The target was a Dabb family protein from an unclassified Aureispira.

Target sequence: MGCKLEKMLRHIVLFKIFDPEHNIPKAMAFFYTLPEIEEVQHFSLQQDQDSILLYTEFESKAALKIYLEHDIHTEVKRNTERLIEEKKIFDF

Starting binder: QSIEEDLRQFIKDQIDMVSDVLNRYAKSLSPKSSIAELRLVIRALIETVPLDTQRFIASVKRKLAQ

Modelled complex:
């Protein structure tokens, strides 16, 4: 009960990247613009071999929705979608 | 509710969250999955738990100040 009232919504995305030597640096550069979005309460990126972990936290589902529809997010998606072989989303 | 009850609930919630994430990751496995992917899932959990713990500690401090 008490802990649930203080829980952030975590939006975790695992990306597998085509041609990772060339494309991970490109994808990372775009992803690093995402914390400019006000609703992002915590942000980190990590890479391992051909994969990227995008870790974000939000105050609510409404805040996550604003982030997903934000112009910056749309621009990042447009510029990175062809680099991504597979993605997995974990919201918790 | 008492601080002890809050702590027990927090610990239970953390155990349930870690289990849920790992179960969902396991269900997502495919022939393309890799050890790198697993390492990143573990790193996400290692990042989450301390953040949640700091938030829980802050909530306890607020209760004690009332």
């Amino acid at each position: 009960m008490g802990c649930k009232l203080e829980k952030m919504l975590r939006h975790i995305v695992l990306f597998k990247i085509f041609d990772p030597e060339h494309n991970i640096p490109k994808a990372m550069a775009f992803f690093y613009t995402l914390p400019e979005i006000e609703e992002v309460q915590h942000f980190s990126l990590q890479q391992d071999q051909d994969s990227i972990l995008l870790y974000t936290e939000f105050e609510s589902k409404a805040a996550l929705k604003i982030y997903l529809e934000h112009d910056i997010h749309t621009e990042v998606k447009r510029n990175t979608e062809r680099l991504i072989e597979e993605k997995k989303i974990f919201d918790f | 509710q008492s601080i002890e009850e809050d702590l027990r609930q927090f610990i239970k919630d953390q155990i349930d969250m870690v289990s849920d994430v790992l179960n969902r990751y396991a269900k997502s496995l495919s022939p393309k999955s890799s050890i790198a992917e697993l390492r990143l899932v573990i790193r996400a959990l290692i990042e989450t738990v301390p953040l949640d713990t700091q938030r829980f500690i802050a909530s306890v401090k607020r209760k004690l100040a009332q």

Every structure and binding outcome described here was computed rather than measured.

In comparison to the starting design, the binder carrying S59->Y showed a gain in predicted affinity. The serine, on the binder's second helix, had made no lasting contact, whereas tyrosine packed against the target's loop residues C3, K4 and L5. Binder R62 also traded a salt bridge with target E6 for a hydrogen bond to the K4 backbone. The larger ring probably helped by reaching unused surface, and this variant became the current lead.

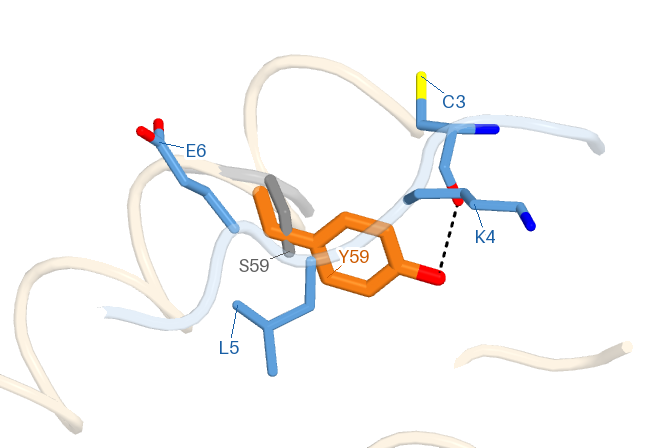
S59->Y beside target C3, K4, L5 and E6, with the old side chain gray, the new one orange and target residues blue. Here and below, any dashes link polar atoms that lie close in one sampled model; only those that persist from model to model count as bonds in the text.

Following A36->K, in the second helix, predicted binding was greatly reduced. Lysine kept alanine's packing against target D48 and Q49 and added a hydrogen bond to Q49, so the contacts did not explain the loss. Alanine was retained.

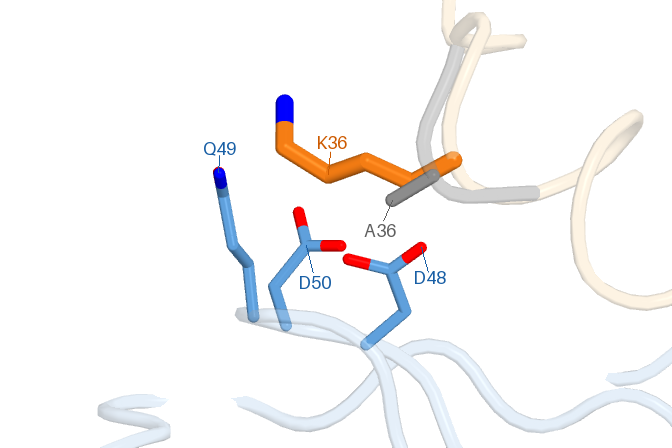
A36->K beside target D48, Q49 and D50.

The likely effect of R43->K was that binding became neither stronger nor weaker. This second-helix arginine had only grazed target Q46, Q47 and D48, and lysine grazed Q46 alone. Little seemed to be at stake, and the lead was unchanged.

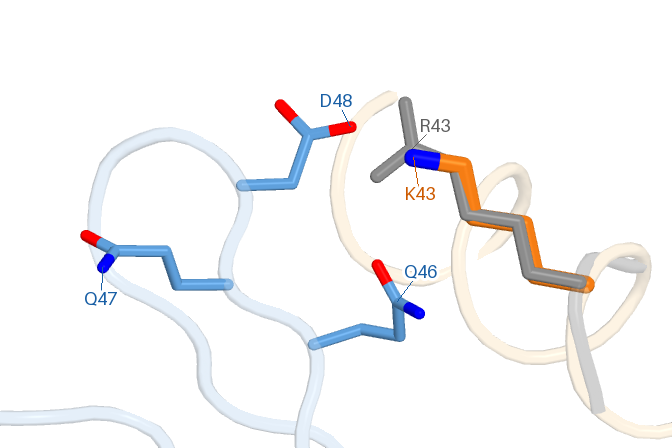
R43->K with target Q46, Q47 and D48.

The variant combining S19->I, S34->T and T48->I was predicted to bind more strongly than the current lead. Binder position 19, in the first helix, still had no persistent contact, and loop position 34 remained marginal. In the second helix, I48 gave up threonine's hydrogen bond to target Y55 but packed against Y55 and F92 as well as R10. A nonpolar side chain plausibly suited these aromatic neighbours, although the step did not isolate its contribution. All three mutations were carried forward.

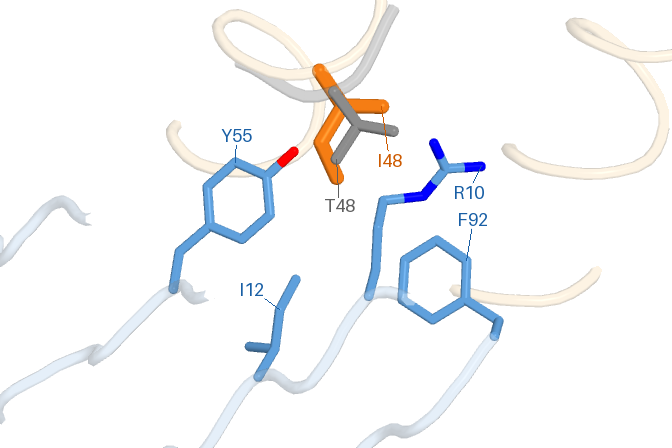
T48->I among target R10, I12, Y55 and F92.

In a word, the prediction for R43->A was neutral. In the new lead, R43 formed a salt bridge with target D48 and a hydrogen bond to the Q47 backbone, while alanine merely brushed Q46. Those polar links apparently added little net benefit, and the mutation was not adopted.

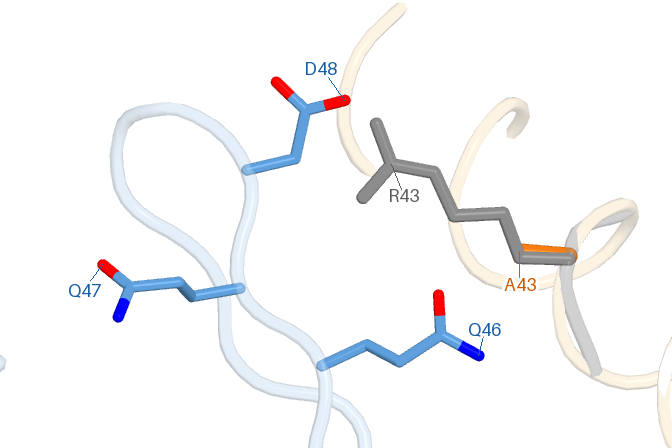
R43->A with target Q46, Q47 and D48.

Compared with the current lead, the binder carrying E37->V, E47->K and I48->V showed a large loss of predicted affinity. In the lead's second helix, E37 had paired with target K16 and K88, E47 had hydrogen-bonded to target H42 and S44, and I48 had lain against aromatic rings. The variant could not be placed reliably and was discarded. Losing both carboxylates may have mattered, but the three effects could not be separated.

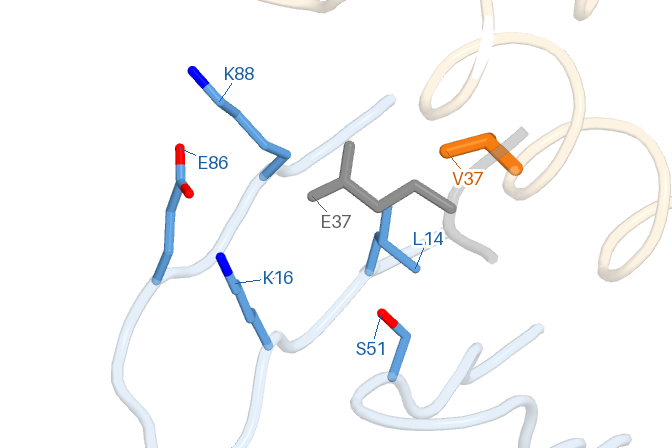
E37->V near target L14, K16, E86 and K88.

Following R43->S, modelled binding was essentially unaltered, and the lead stood. Like alanine, serine gave up the links to target Q47 and D48 and only skimmed Q46, further suggesting that this position needed neither length nor charge.

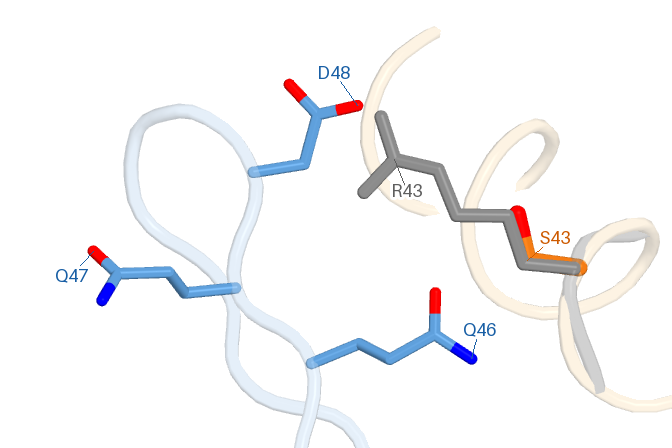
R43->S with target Q46, Q47 and D48.

The expected effect of E37->R was much weaker binding. No dependable bound arrangement emerged, and glutamate was kept. It had formed salt bridges with target K16 and K88 despite the nearby acidic E86, so reversing its charge probably turned attraction to these lysines into repulsion.

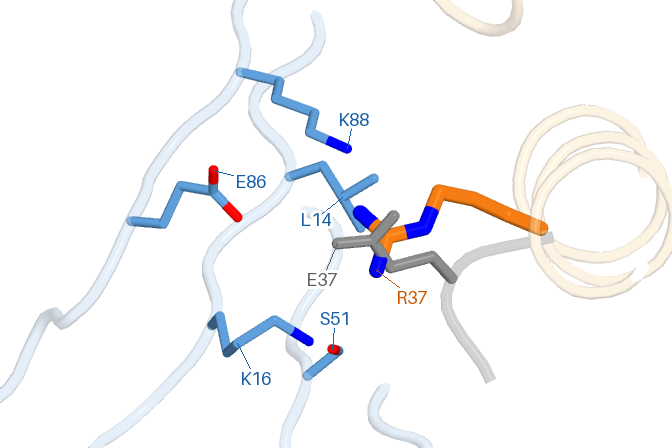
E37->R laid onto the earlier design's pose, near target L14, K16, E86 and K88.

In the models, the R55->H variant seemed to bind less strongly than the current lead. On the second helix, arginine had paired with target E57, albeit close to the positive R10, whereas histidine scarcely reached target E6. Binder Y59 and R62 also lost their contacts with target K4. Arginine stayed, its reach and charge apparently outweighing any repulsion.

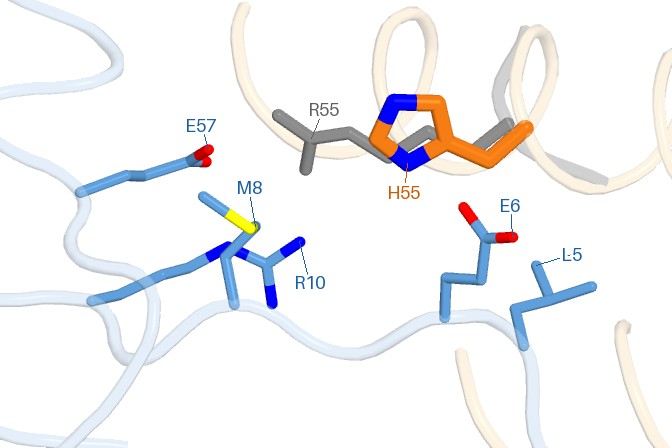
R55->H near target E6, M8, R10 and E57.

For S28->L, F56->Q and R62->Y together, the computed verdict was far worse. In the first helix, L28 packed against target I12 and F90, where serine had held K88 through packing and a backbone hydrogen bond. In the second, neither Q56 nor Y62 kept a stable contact, and the bond to target K4 disappeared. The whole binder shifted, so no single mutation could be blamed, and none was kept.

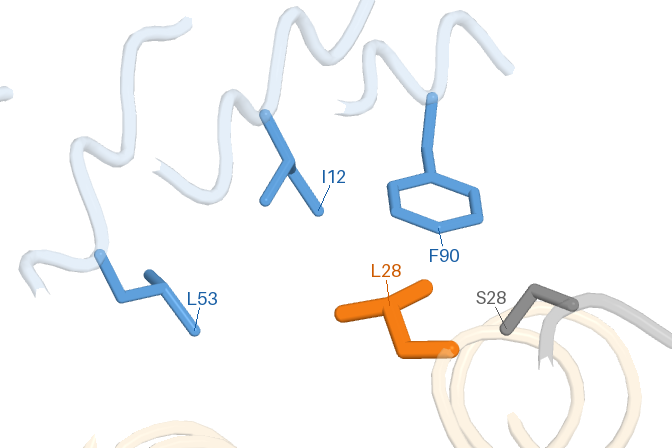
S28->L near target I12, L53 and F90, with the old binder laid onto the new pose.

Relative to the current lead, the binder carrying V21->Y showed no real change in predicted affinity. This first-helix position kept its packing on target F92 and gained I12, but other contacts lapsed, including binder I48 with F92 and binder E37 with target K16. Gains and losses may have cancelled, and valine remained.

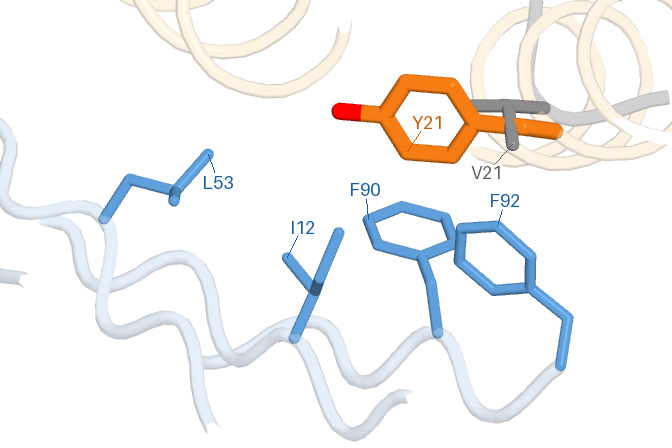
V21->Y among target I12, L53, F90 and F92.

Following L51->V, predicted binding was reduced. Leucine had rested against target H42 and Y55 from the second helix, and the shorter valine hardly reached either ring. Binder contacts with target C3 and K4 also thinned. Nonpolar character without sufficient length was apparently not enough, and leucine was retained.

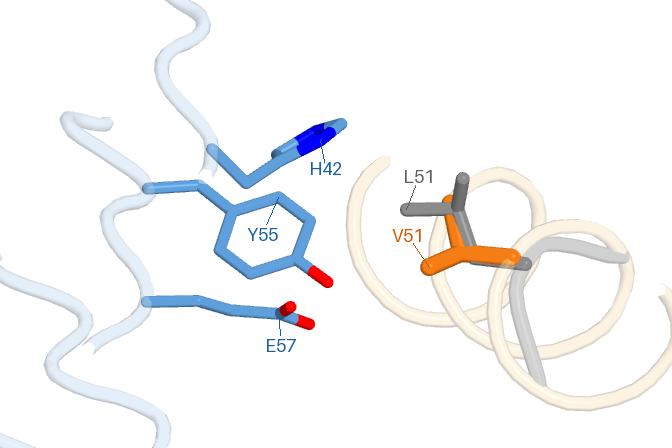
L51->V beside target H42, Y55 and E57.

The computed effect of L40->A was that binding became much weaker. This second-helix leucine had nestled among target L14, Q46, Q47, D48, S51, I52 and L53, of which alanine reached only L53. Truncation presumably left a well-fitted site underfilled, and the mutation was dropped.

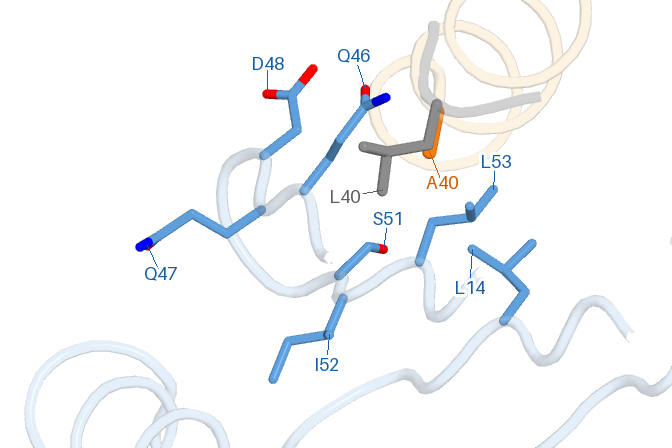
L40->A among target L14, Q46, Q47, D48, S51, I52 and L53.

The E37->F variant appeared, by prediction, to bind far less strongly than the current lead. Phenylalanine packed against target L53 and F90 in a shifted complex, without glutamate's salt bridges, and binder R24 lost its hold on target F90 and D91. New nonpolar contacts seemingly could not replace the original arrangement, so E37 stayed.

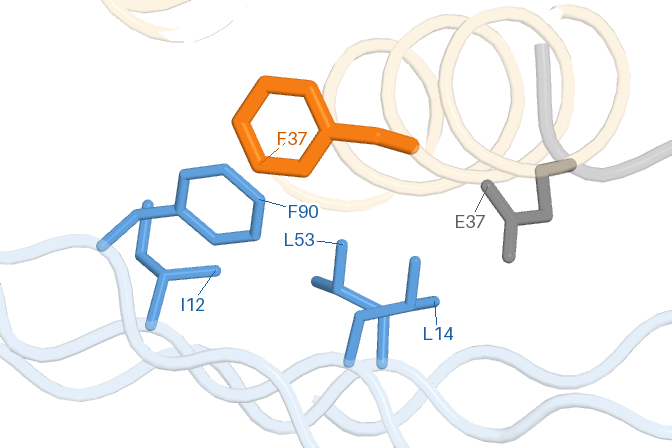
E37->F near target I12, L14, L53 and F90, with the old binder laid onto the new pose.

Summed up briefly, the prediction for L29->Q, D52->F and Q66->E was much worse. In the binder's loops, position 29 stayed marginal and E66 gained packing on target C3. In the second helix, F52 lay against target R10 but could not reproduce aspartate's salt bridge, while binder I48 lost contact with R10 and F92. The missing charge pair was a plausible but unisolated cause, and the lead was unchanged.

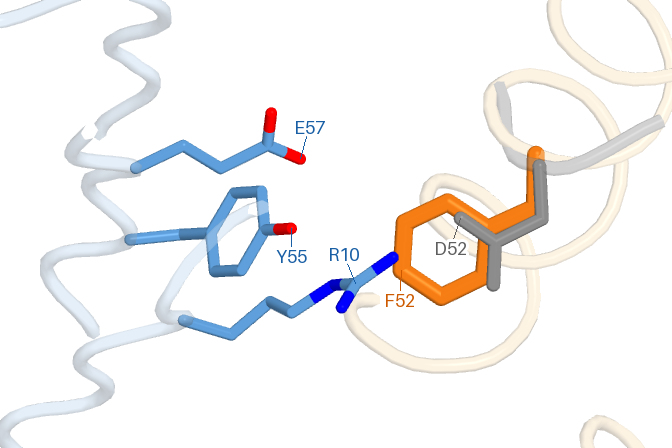
D52->F beside target R10, Y55 and E57.

Against the current lead, the binder carrying V21->R, R24->K and E47->R showed a steep loss of predicted affinity. R21 still packed against target F92, but K24 lost both the packing on F90 and the hydrogen bond to the D91 backbone. R47 kept a bond to target S44 while giving up H42 and Y55. Either set of losses could have contributed, and the variant was set aside.

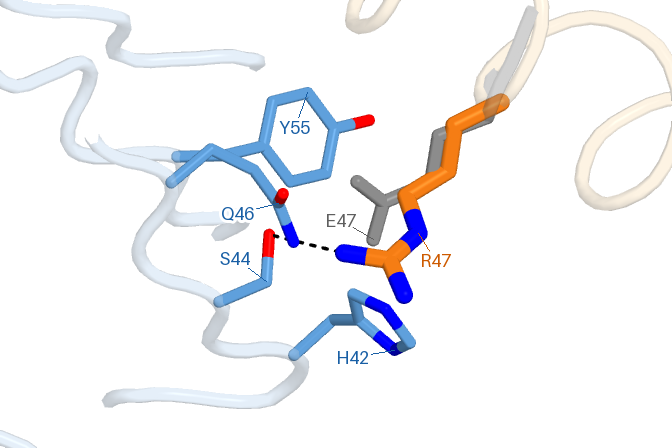
E47->R beside target H42, S44, Q46 and Y55.

Following R24->I, S33->P and R62->I, modelled binding was sharply reduced. Each replaced residue had made a hydrogen bond to the target: R24 to the D91 backbone, loop residue S33 to K88, and R62 to the K4 backbone. The isoleucines packed against target F90 and C3, while proline made no lasting contact, and binder S28 and K32 lost their backbone hydrogen bonds too. Packing probably could not offset these combined losses, and nothing was carried forward.

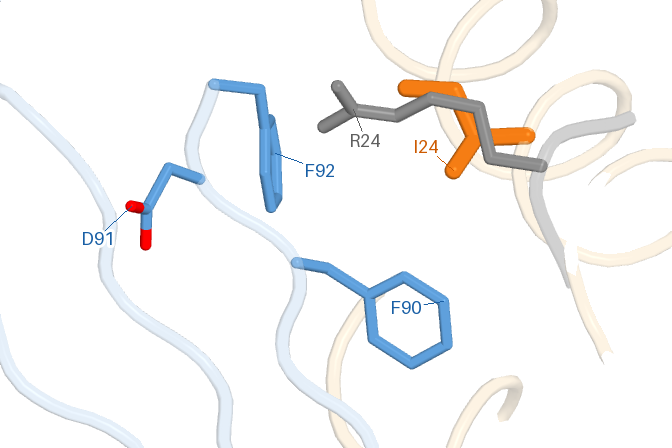
R24->I beside target F90, D91 and F92.

The predicted effect of R24->F, V41->Q and Y59->M was much weaker binding. The step removed arginine's hydrogen-bonding group, put a polar second-helix residue where valine had brushed target L14 and L53, and took away the ring lying against target C3, K4 and L5. With no trustworthy placement of the variant, the cause remained uncertain, and the lead stood.

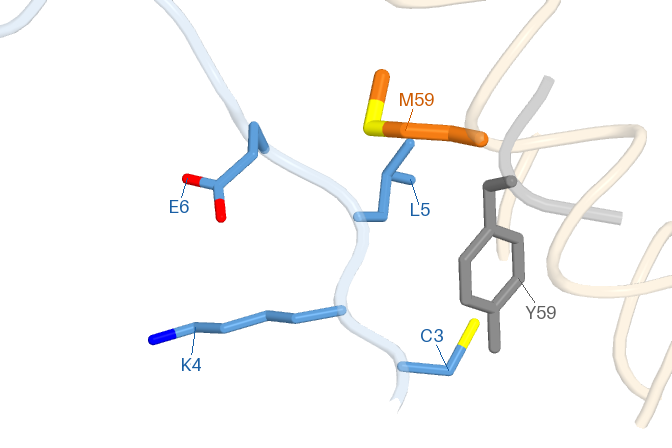
Y59->M laid onto the earlier design's pose, beside target C3, K4, L5 and E6.

The best design overall carried S19->I, S34->T, T48->I and S59->Y, and was predicted to bind better than the start, with a confidently modelled interface.

Final binder: QSIEEDLRQFIKDQIDMVIDVLNRYAKSLSPKSTIAELRLVIRALIEIVPLDTQRFIAYVKRKLAQ

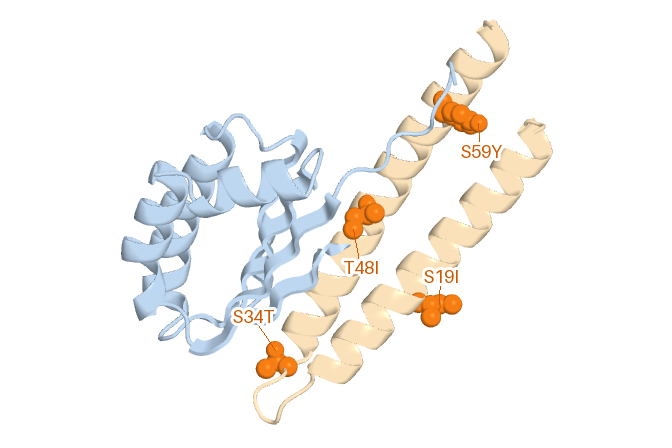
The final complex, with the target pale blue, the binder pale orange and side chains that differ from the start as orange spheres.

The predictions favored a binder that covered the target's strands with well-fitted nonpolar side chains and matched its charges. Single mutations argued most strongly for leucine at binder position 40, glutamate at 37 facing target K16 and K88, and alanine rather than lysine at 36. They also favored leucine at 51 against target H42 and Y55, arginine at 55 opposite target E57, and tyrosine at 59 reaching the target's N-terminal loop.

Support for binder I48, and for the polar contacts of binder R24, S28, S33, E47, D52 and R62, came from combined mutations and was less certain. Position 43 tolerated lysine, alanine and serine, and position 21 accepted tyrosine, all without benefit. The models disfavored shortening the interface leucines, giving position 37 a positive or aromatic side chain, and trading several hydrogen bonds at once for nonpolar packing.